A tryptophan on a strand of the target, a MazF family toxin from Lactobacillus, marks one end of a site otherwise rich in lysine and arginine. The binder is a nanobody, numbered sequentially along its chain. All structures and binding effects here come from computation rather than measurement.

Target: MKINDVYTAYVAWNNGGKNRPILILKEDADNVYFYRITTKYKNKSRAMKAIRYPIVDWQKVGLNRKSYVVIDRPYQVKISLAEFNYVGRLTVNDIEGLKNFITNYQNRQKSKSKQ

Starting nanobody: QVQLVESGGGPVEAGGSLRLSCAASGRTSRVSAMAWFRQAPGKEREFLSVLFLSDDYTSIADSVKGRFTMSRDPAKITVYLQMNGLKPEDTAVYYCAADRFGIAFEPDDPSEYNDWGQGTQVTVSS

A model of the two together, with the target as the first chain:
């Protein structure tokens, strides 16, 4: 798995599981590091909307609905605990858009912590 | 598979403080996140806070930011909700919830959580 790849991750437990899209940040021998991808936006609080980057080229990536990268923090999962299926790769437009979105968010957080 | 027991609720005057506890027991080895919700009479369950056990990352709802703080006991699977500056509109049943496997992608959605406590009543008088 390479940076800016989009996969689905499936984690099962005794009576169910969920298959969720993720944006790959890195992979090491034991873990996958990622941002979450979600379709949820409209009914979220202002604070939750502020961490949701709208993927512009979501159709080109291979997602079937308008989707958002959630930039609250990197998540990790052990490779052995999940099934990963490739979806696609962010376009150059979205790679740059996401970078700018993260920078703008971080700048706003610095201003809030001084208040 | 995971049992959650909330405690620390009760009556309190406006401006007061309470500390809620939620102790997890049973098959807790795969609990990855714990969250607090509340439900006022006639309303939907409202998300308050989530804590991820792997790195103690917390997120708190804007409606209670600055008044409520979530934390945990490092020695056991117990989380706390410190509630300060309580108001009559904070009157609700407070619920603890647990997510197994660390994939609560929508931490404010009750359907993301596998296990729930029975709730503890908080009543704030004016």
């Amino acid at each position: 798995m390479k940076i800016n790849d989009v996969y689905t991750a499936y984690v099962a437990w005794n009576n169910g599981g969920k298959n969720r899209p993720i944006l790959i940040l890195k992979e090491d021998a034991d873990n996958v590091y990622f941002y979450r991808i979600t379709t949820k936006y409209k009914n979220k609080s202002r604070a939750m909307k502020a961490i949701r980057y709208p993927i512009v080229d979501w159709q080109k990536v291979g997602l079937n609905r308008k989707s958002y990268v959630v930039i609250d923090r990197p998540y990790q999962v052990k490779i052995s605990l999940a099934e990963f299926n490739y979806v696609g790769r962010l376009t150059v437009n979205d790679i740059e858009g996401l970078k700018n979105f993260i920078t703008n968010y971080q700048n706003r957080q610095k201003s809030k912590s001084k208040q | 598979q995971v049992q959650l027991v909330e405690s620390g609720g009760g009556p309190v005057e406006a401006g007061g403080s309470l500390r809620l506890s939620c102790a997890a027991s049973g098959r807790t080895s795969r609990v990855s996140a714990m969250a607090w919700f509340r439900q006022a009479p006639g309303k939907e369950r409202e998300f308050l806070s989530v804590l991820f056990l792997s790195d103690d990352y917390t997120s708190i709802a804007d409606s209670v930011k600055g008044r409520f703080t979530m934390s945990r006991d490092p020695a056991k699977i117990t989380v706390y909700l410190q509630m300060n500056g309580l108001k009559p509109e904070d009157t609700a049943v407070y619920y603890c919830a647990a997510d197994r496997f660390g994939i609560a992608f929508e931490p404010d959605d009750p359907s993301e959580y596998n296990d729930w406590g029975q709730g503890t009543q908080v009543t704030v008088s004016s």

The binder's CDR3 runs from the target's W13 across to K44, while its CDR2 sits against R73. The starting design is the current lead until a mutant improves on it.

A104K/F105S/D108E in CDR3 produces looser predicted binding than the current lead. Binder F105 had packed against the target's R20, I22, F34 and R36, A104 had grazed R36, and D108 had paired with K44. The mutant has no reliable pose. Losing the ring or placing lysine near arginine could each be responsible.

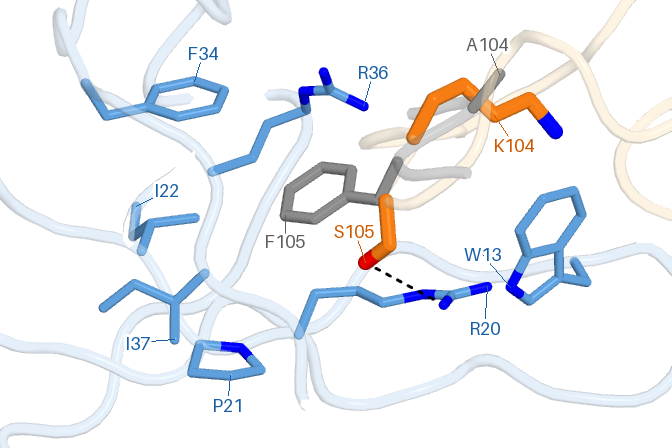
F105S and A104K near target R20, I22, F34 and R36, with old side chains gray, new ones orange and target residues blue. The close-ups each come from a single predicted structure, whose polar contacts are dashed; the text follows the consensus of the predictions, so the two can differ.

The interaction made by E106K, in CDR3, is predicted to lose strength. The binder's glutamate had hydrogen-bonded to the target's T38, rested on K40 and formed salt bridges with K44 and R52. The lysine version cannot be placed with confidence, plausibly because this basic cluster needs an opposite charge.

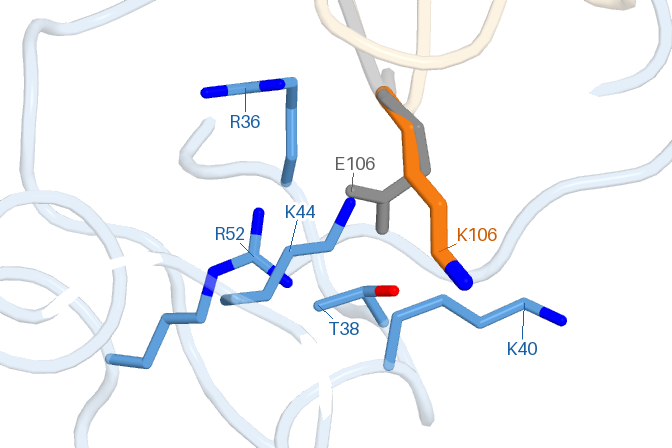
E106K laid onto the earlier pose, beside target T38, K40, K44 and R52.

For F101Y/P107L/D109E, also in CDR3, the computed verdict is a gain. Binder Y101 covers the target's V11 and W13 as phenylalanine did, and L107 packs against R36, which proline only brushed. E109 forms salt bridges with K40 and K44 where the shorter aspartate had no lasting contact. Extra reach may help, though the credit is shared. All three mutations enter the current lead.

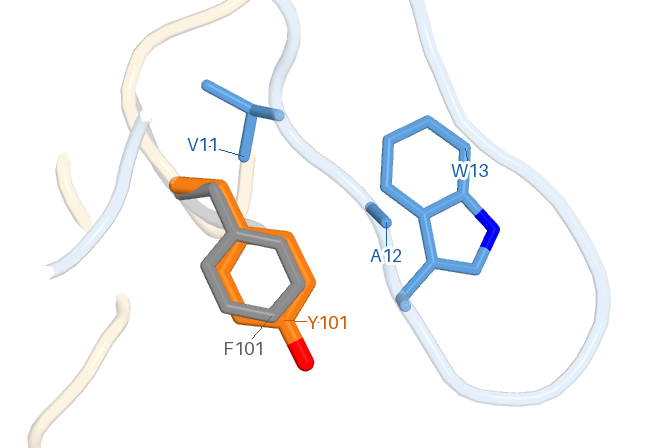
F101Y beside target V11 and W13.

The F52L/Y101F/I103F change is predicted to hurt binding badly. In the current lead, CDR2's F52 lies against the target's R73 and Y75, Y101 against V11 and W13, and I103 against V11, W13 and K18. The mutant finds no convincing pose. Since F101 was tolerated in the starting design, suspicion falls on the other two mutations.

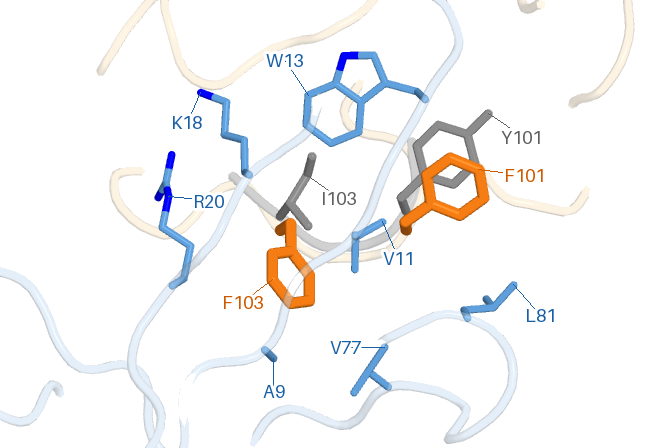
I103F and Y101F near target V11, W13 and K18.

R30E/F52M/N114S produces much looser modelled binding. Binder R30 in CDR1 and N114 in CDR3 had only skimmed the target's L81 and W13, respectively. With no dependable pose to inspect, the likeliest cause is losing the F52 ring, whose flat face suits the target's R73 and Y75.

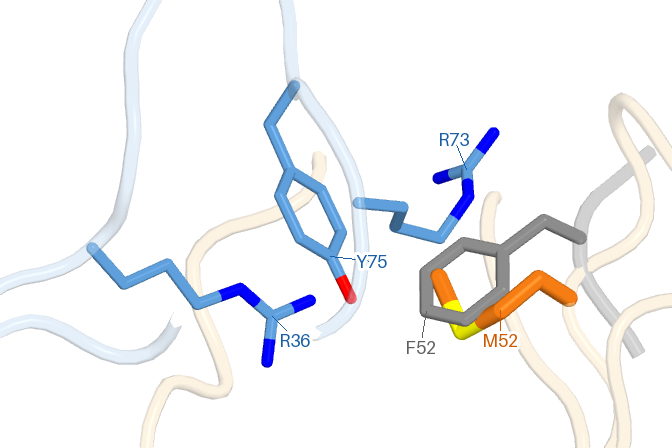
F52M near target R36, R73 and Y75.

The D56G mutant keeps about the predicted strength of the current lead. This CDR2 position makes no sustained target contact with either residue, so its charge seems dispensable. The mutation is not adopted here.

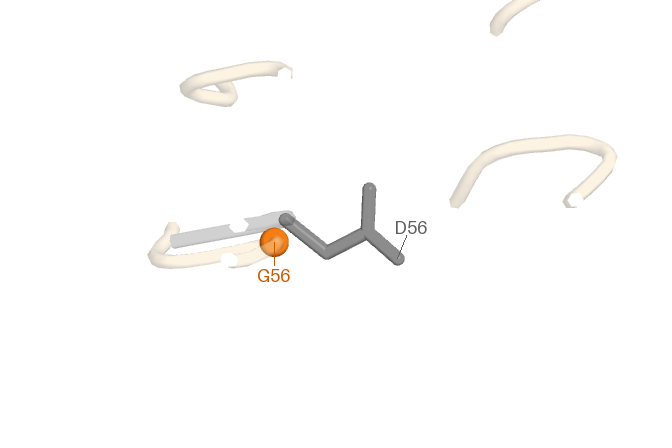
D56G, with no target residue close enough to draw.

For V31I in CDR1, the computed verdict is neutral. Neither side chain engages the target steadily, so the added carbon apparently has nothing to pack against. The binder keeps valine.

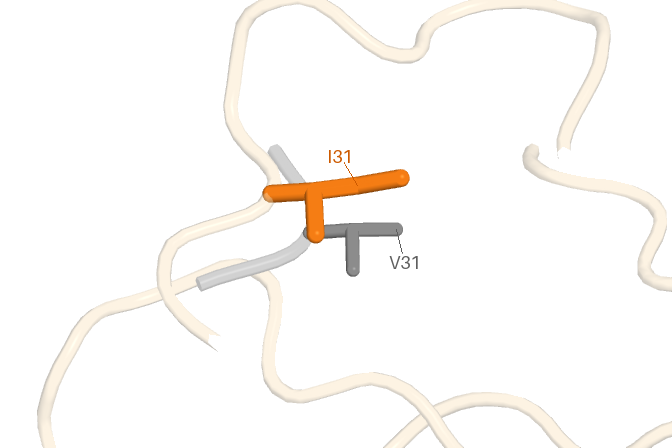
V31I, with no target residue near enough to show.

The F52W/I103W/D108E change sharply hurts predicted binding. It enlarges the binder residues facing the target's R73 and Y75 (position 52), V11, W13 and K18 (103), and K44 and M48 (108). No trustworthy pose emerges. Crowding by either tryptophan is plausible, but the mutations cannot be separated.

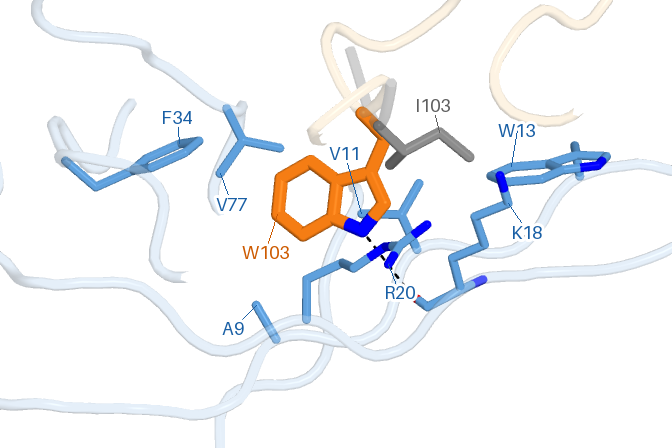
I103W among target V11, W13, K18 and R20.

D56G/I103M/N114D produces tighter predicted binding. Binder M103 gives up isoleucine's contact with the target's W13 but packs on A9, V11, K18 and R20, and its backbone hydrogen-bonds to R20. D114, replacing an asparagine that grazed W13, forms a salt bridge with K18, while binder E112 loses its own bridge to that lysine. G56 remains out of contact and was neutral alone, so the flexible methionine, the new acid or both probably account for the gain. All three join the current lead.

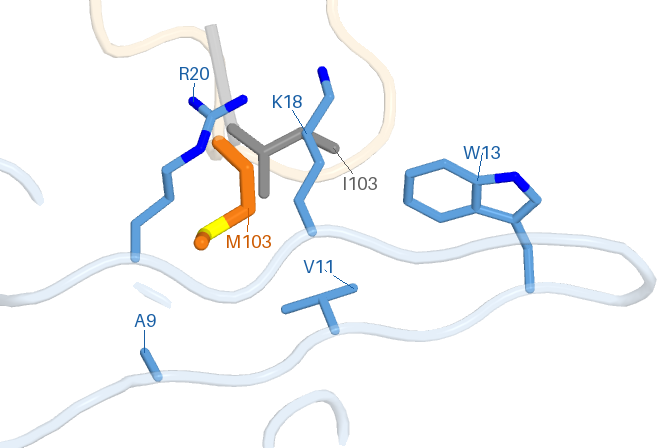
I103M among target A9, V11, K18 and R20.

The interaction made by R30S, in CDR1, gains predicted strength. Neither residue holds a target contact, so the cause is unclear. Elsewhere, binder R100 now packs on the target's W13 and Y101 reaches L81, while M103 leaves A9. The effect may be indirect, through a small shift of CDR3. This mutant becomes the current lead.

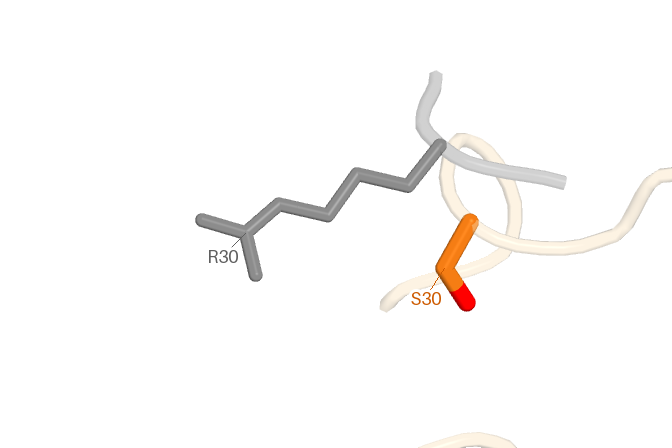
R30S, with no target residue within drawing range.

For Y101H, the computed verdict is a loss. The binder's histidine still meets the target's V11 and W13 but misses L81. Binder R100 loses W13 and D114 loses its bridge to K18, although L107 picks up packing on R36. A smaller, more polar ring seems to cover this hydrophobic patch less well.

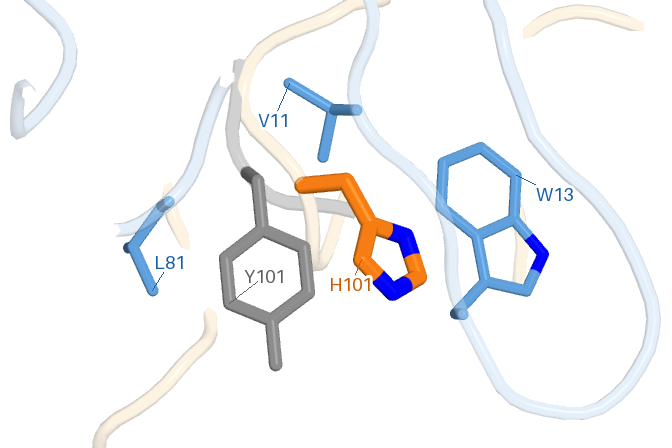
Y101H beside target V11, W13 and L81.

The E106M change hurts modelled binding severely. Methionine preserves the packing on the target's T38 and K40, but the hydrogen bond to T38 and the salt bridges to K44 and R52 disappear. Binder F52 also slips off R73. Together with E106K, this suggests that the carboxylate matters more than filling the space.

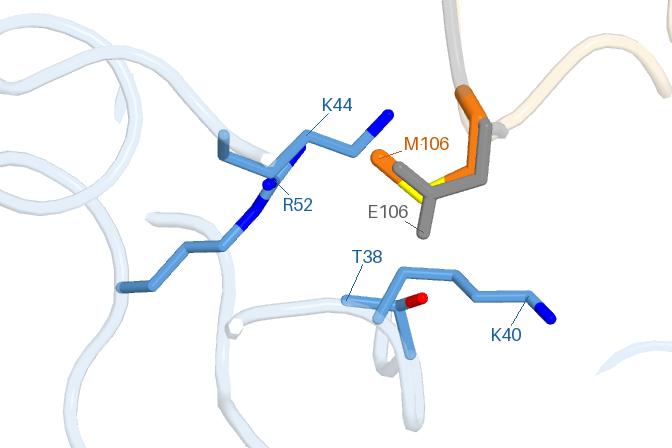
E106M among target T38, K40, K44 and R52.

S54L/F105N/D108S produces far looser predicted binding. CDR2's S54 had only brushed the target's R73, but F105 had filled the patch around I22 and F34, and D108 had engaged K44 and M48. The mutant's placement is uncertain. It gives up both a hydrophobic anchor and a salt bridge, and either loss could be costly.

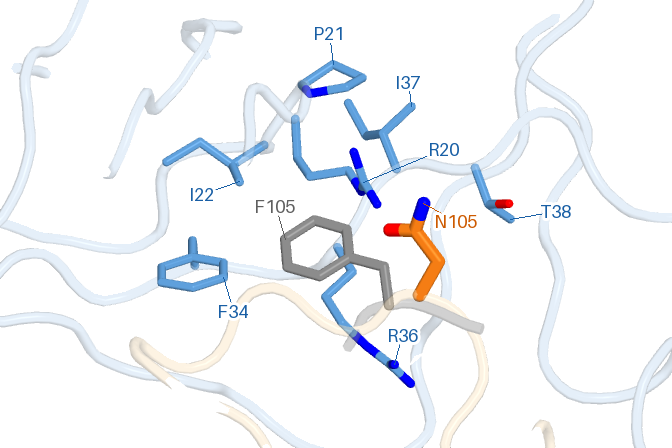
F105N near target R20, I22, F34 and R36.

The Y57L/S111L/D114N mutant loses much of the current lead's predicted strength. In CDR2, leucine drops the packing that Y57 made on the target's R73. In CDR3, L111 only grazes K18, as serine did, and N114 loses the bridge to K18 and most of the contact with W13. Binder M103 also loses its backbone hydrogen bond to R20. The damage probably has several sources.

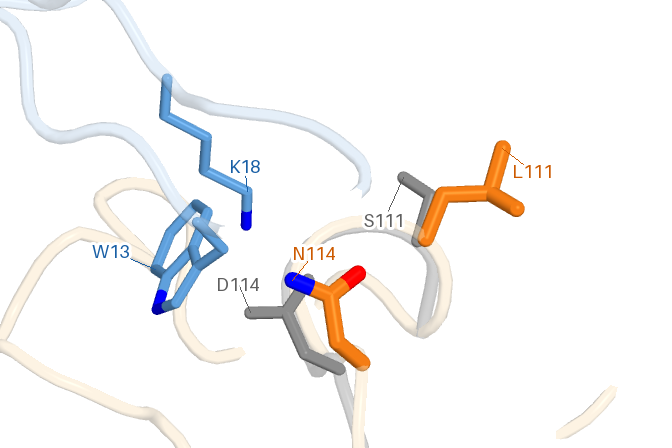
D114N and S111L near target W13 and K18.

For F105D/D108S/Y113H, the computed verdict is a heavy loss. Binder Y113 had little contact with the target's K18, whereas F105 and D108 were firmly engaged, and no credible pose remains. Even between the target's R20 and R36, an acid may be a poor substitute for a ring that also covers I22 and F34, though the other mutations could contribute.

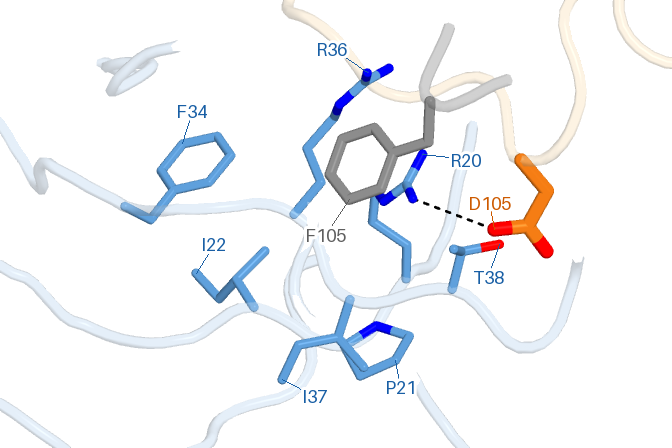
F105D near target R20, I22, F34 and R36.

The best design carries R30S/D56G/F101Y/I103M/P107L/D109E/N114D. It has a confidently modelled interface and is predicted to bind far better than the start.

Final nanobody: QVQLVESGGGPVEAGGSLRLSCAASGRTSSVSAMAWFRQAPGKEREFLSVLFLSDGYTSIADSVKGRFTMSRDPAKITVYLQMNGLKPEDTAVYYCAADRYGMAFELDEPSEYDDWGQGTQVTVSS

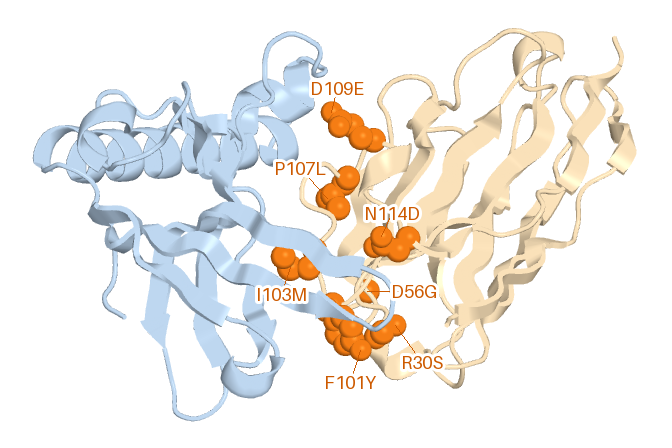
The final complex, with the target pale blue, the binder pale orange and side chains that differ from the start as orange spheres.

Against this target, the predictions favor a CDR3 that combines hydrophobic packing with acidic side chains. The clearest evidence, from single mutations, supports glutamate at binder position 106 facing the target's T38, K44 and R52, tyrosine over histidine at 101 on V11, W13 and L81, and serine over arginine at 30. Combined mutants suggest keeping F105 on the I22 and F34 patch, a flexible methionine at 103, and the CDR2 rings F52 and Y57 against R73. They also favor acids at 108 and 109 for the target's K44 and at 114 for K18. The models argue against removing or reversing the charge at 106 and, less directly, against polar residues at 105, bulky rings at 103 and replacing F52.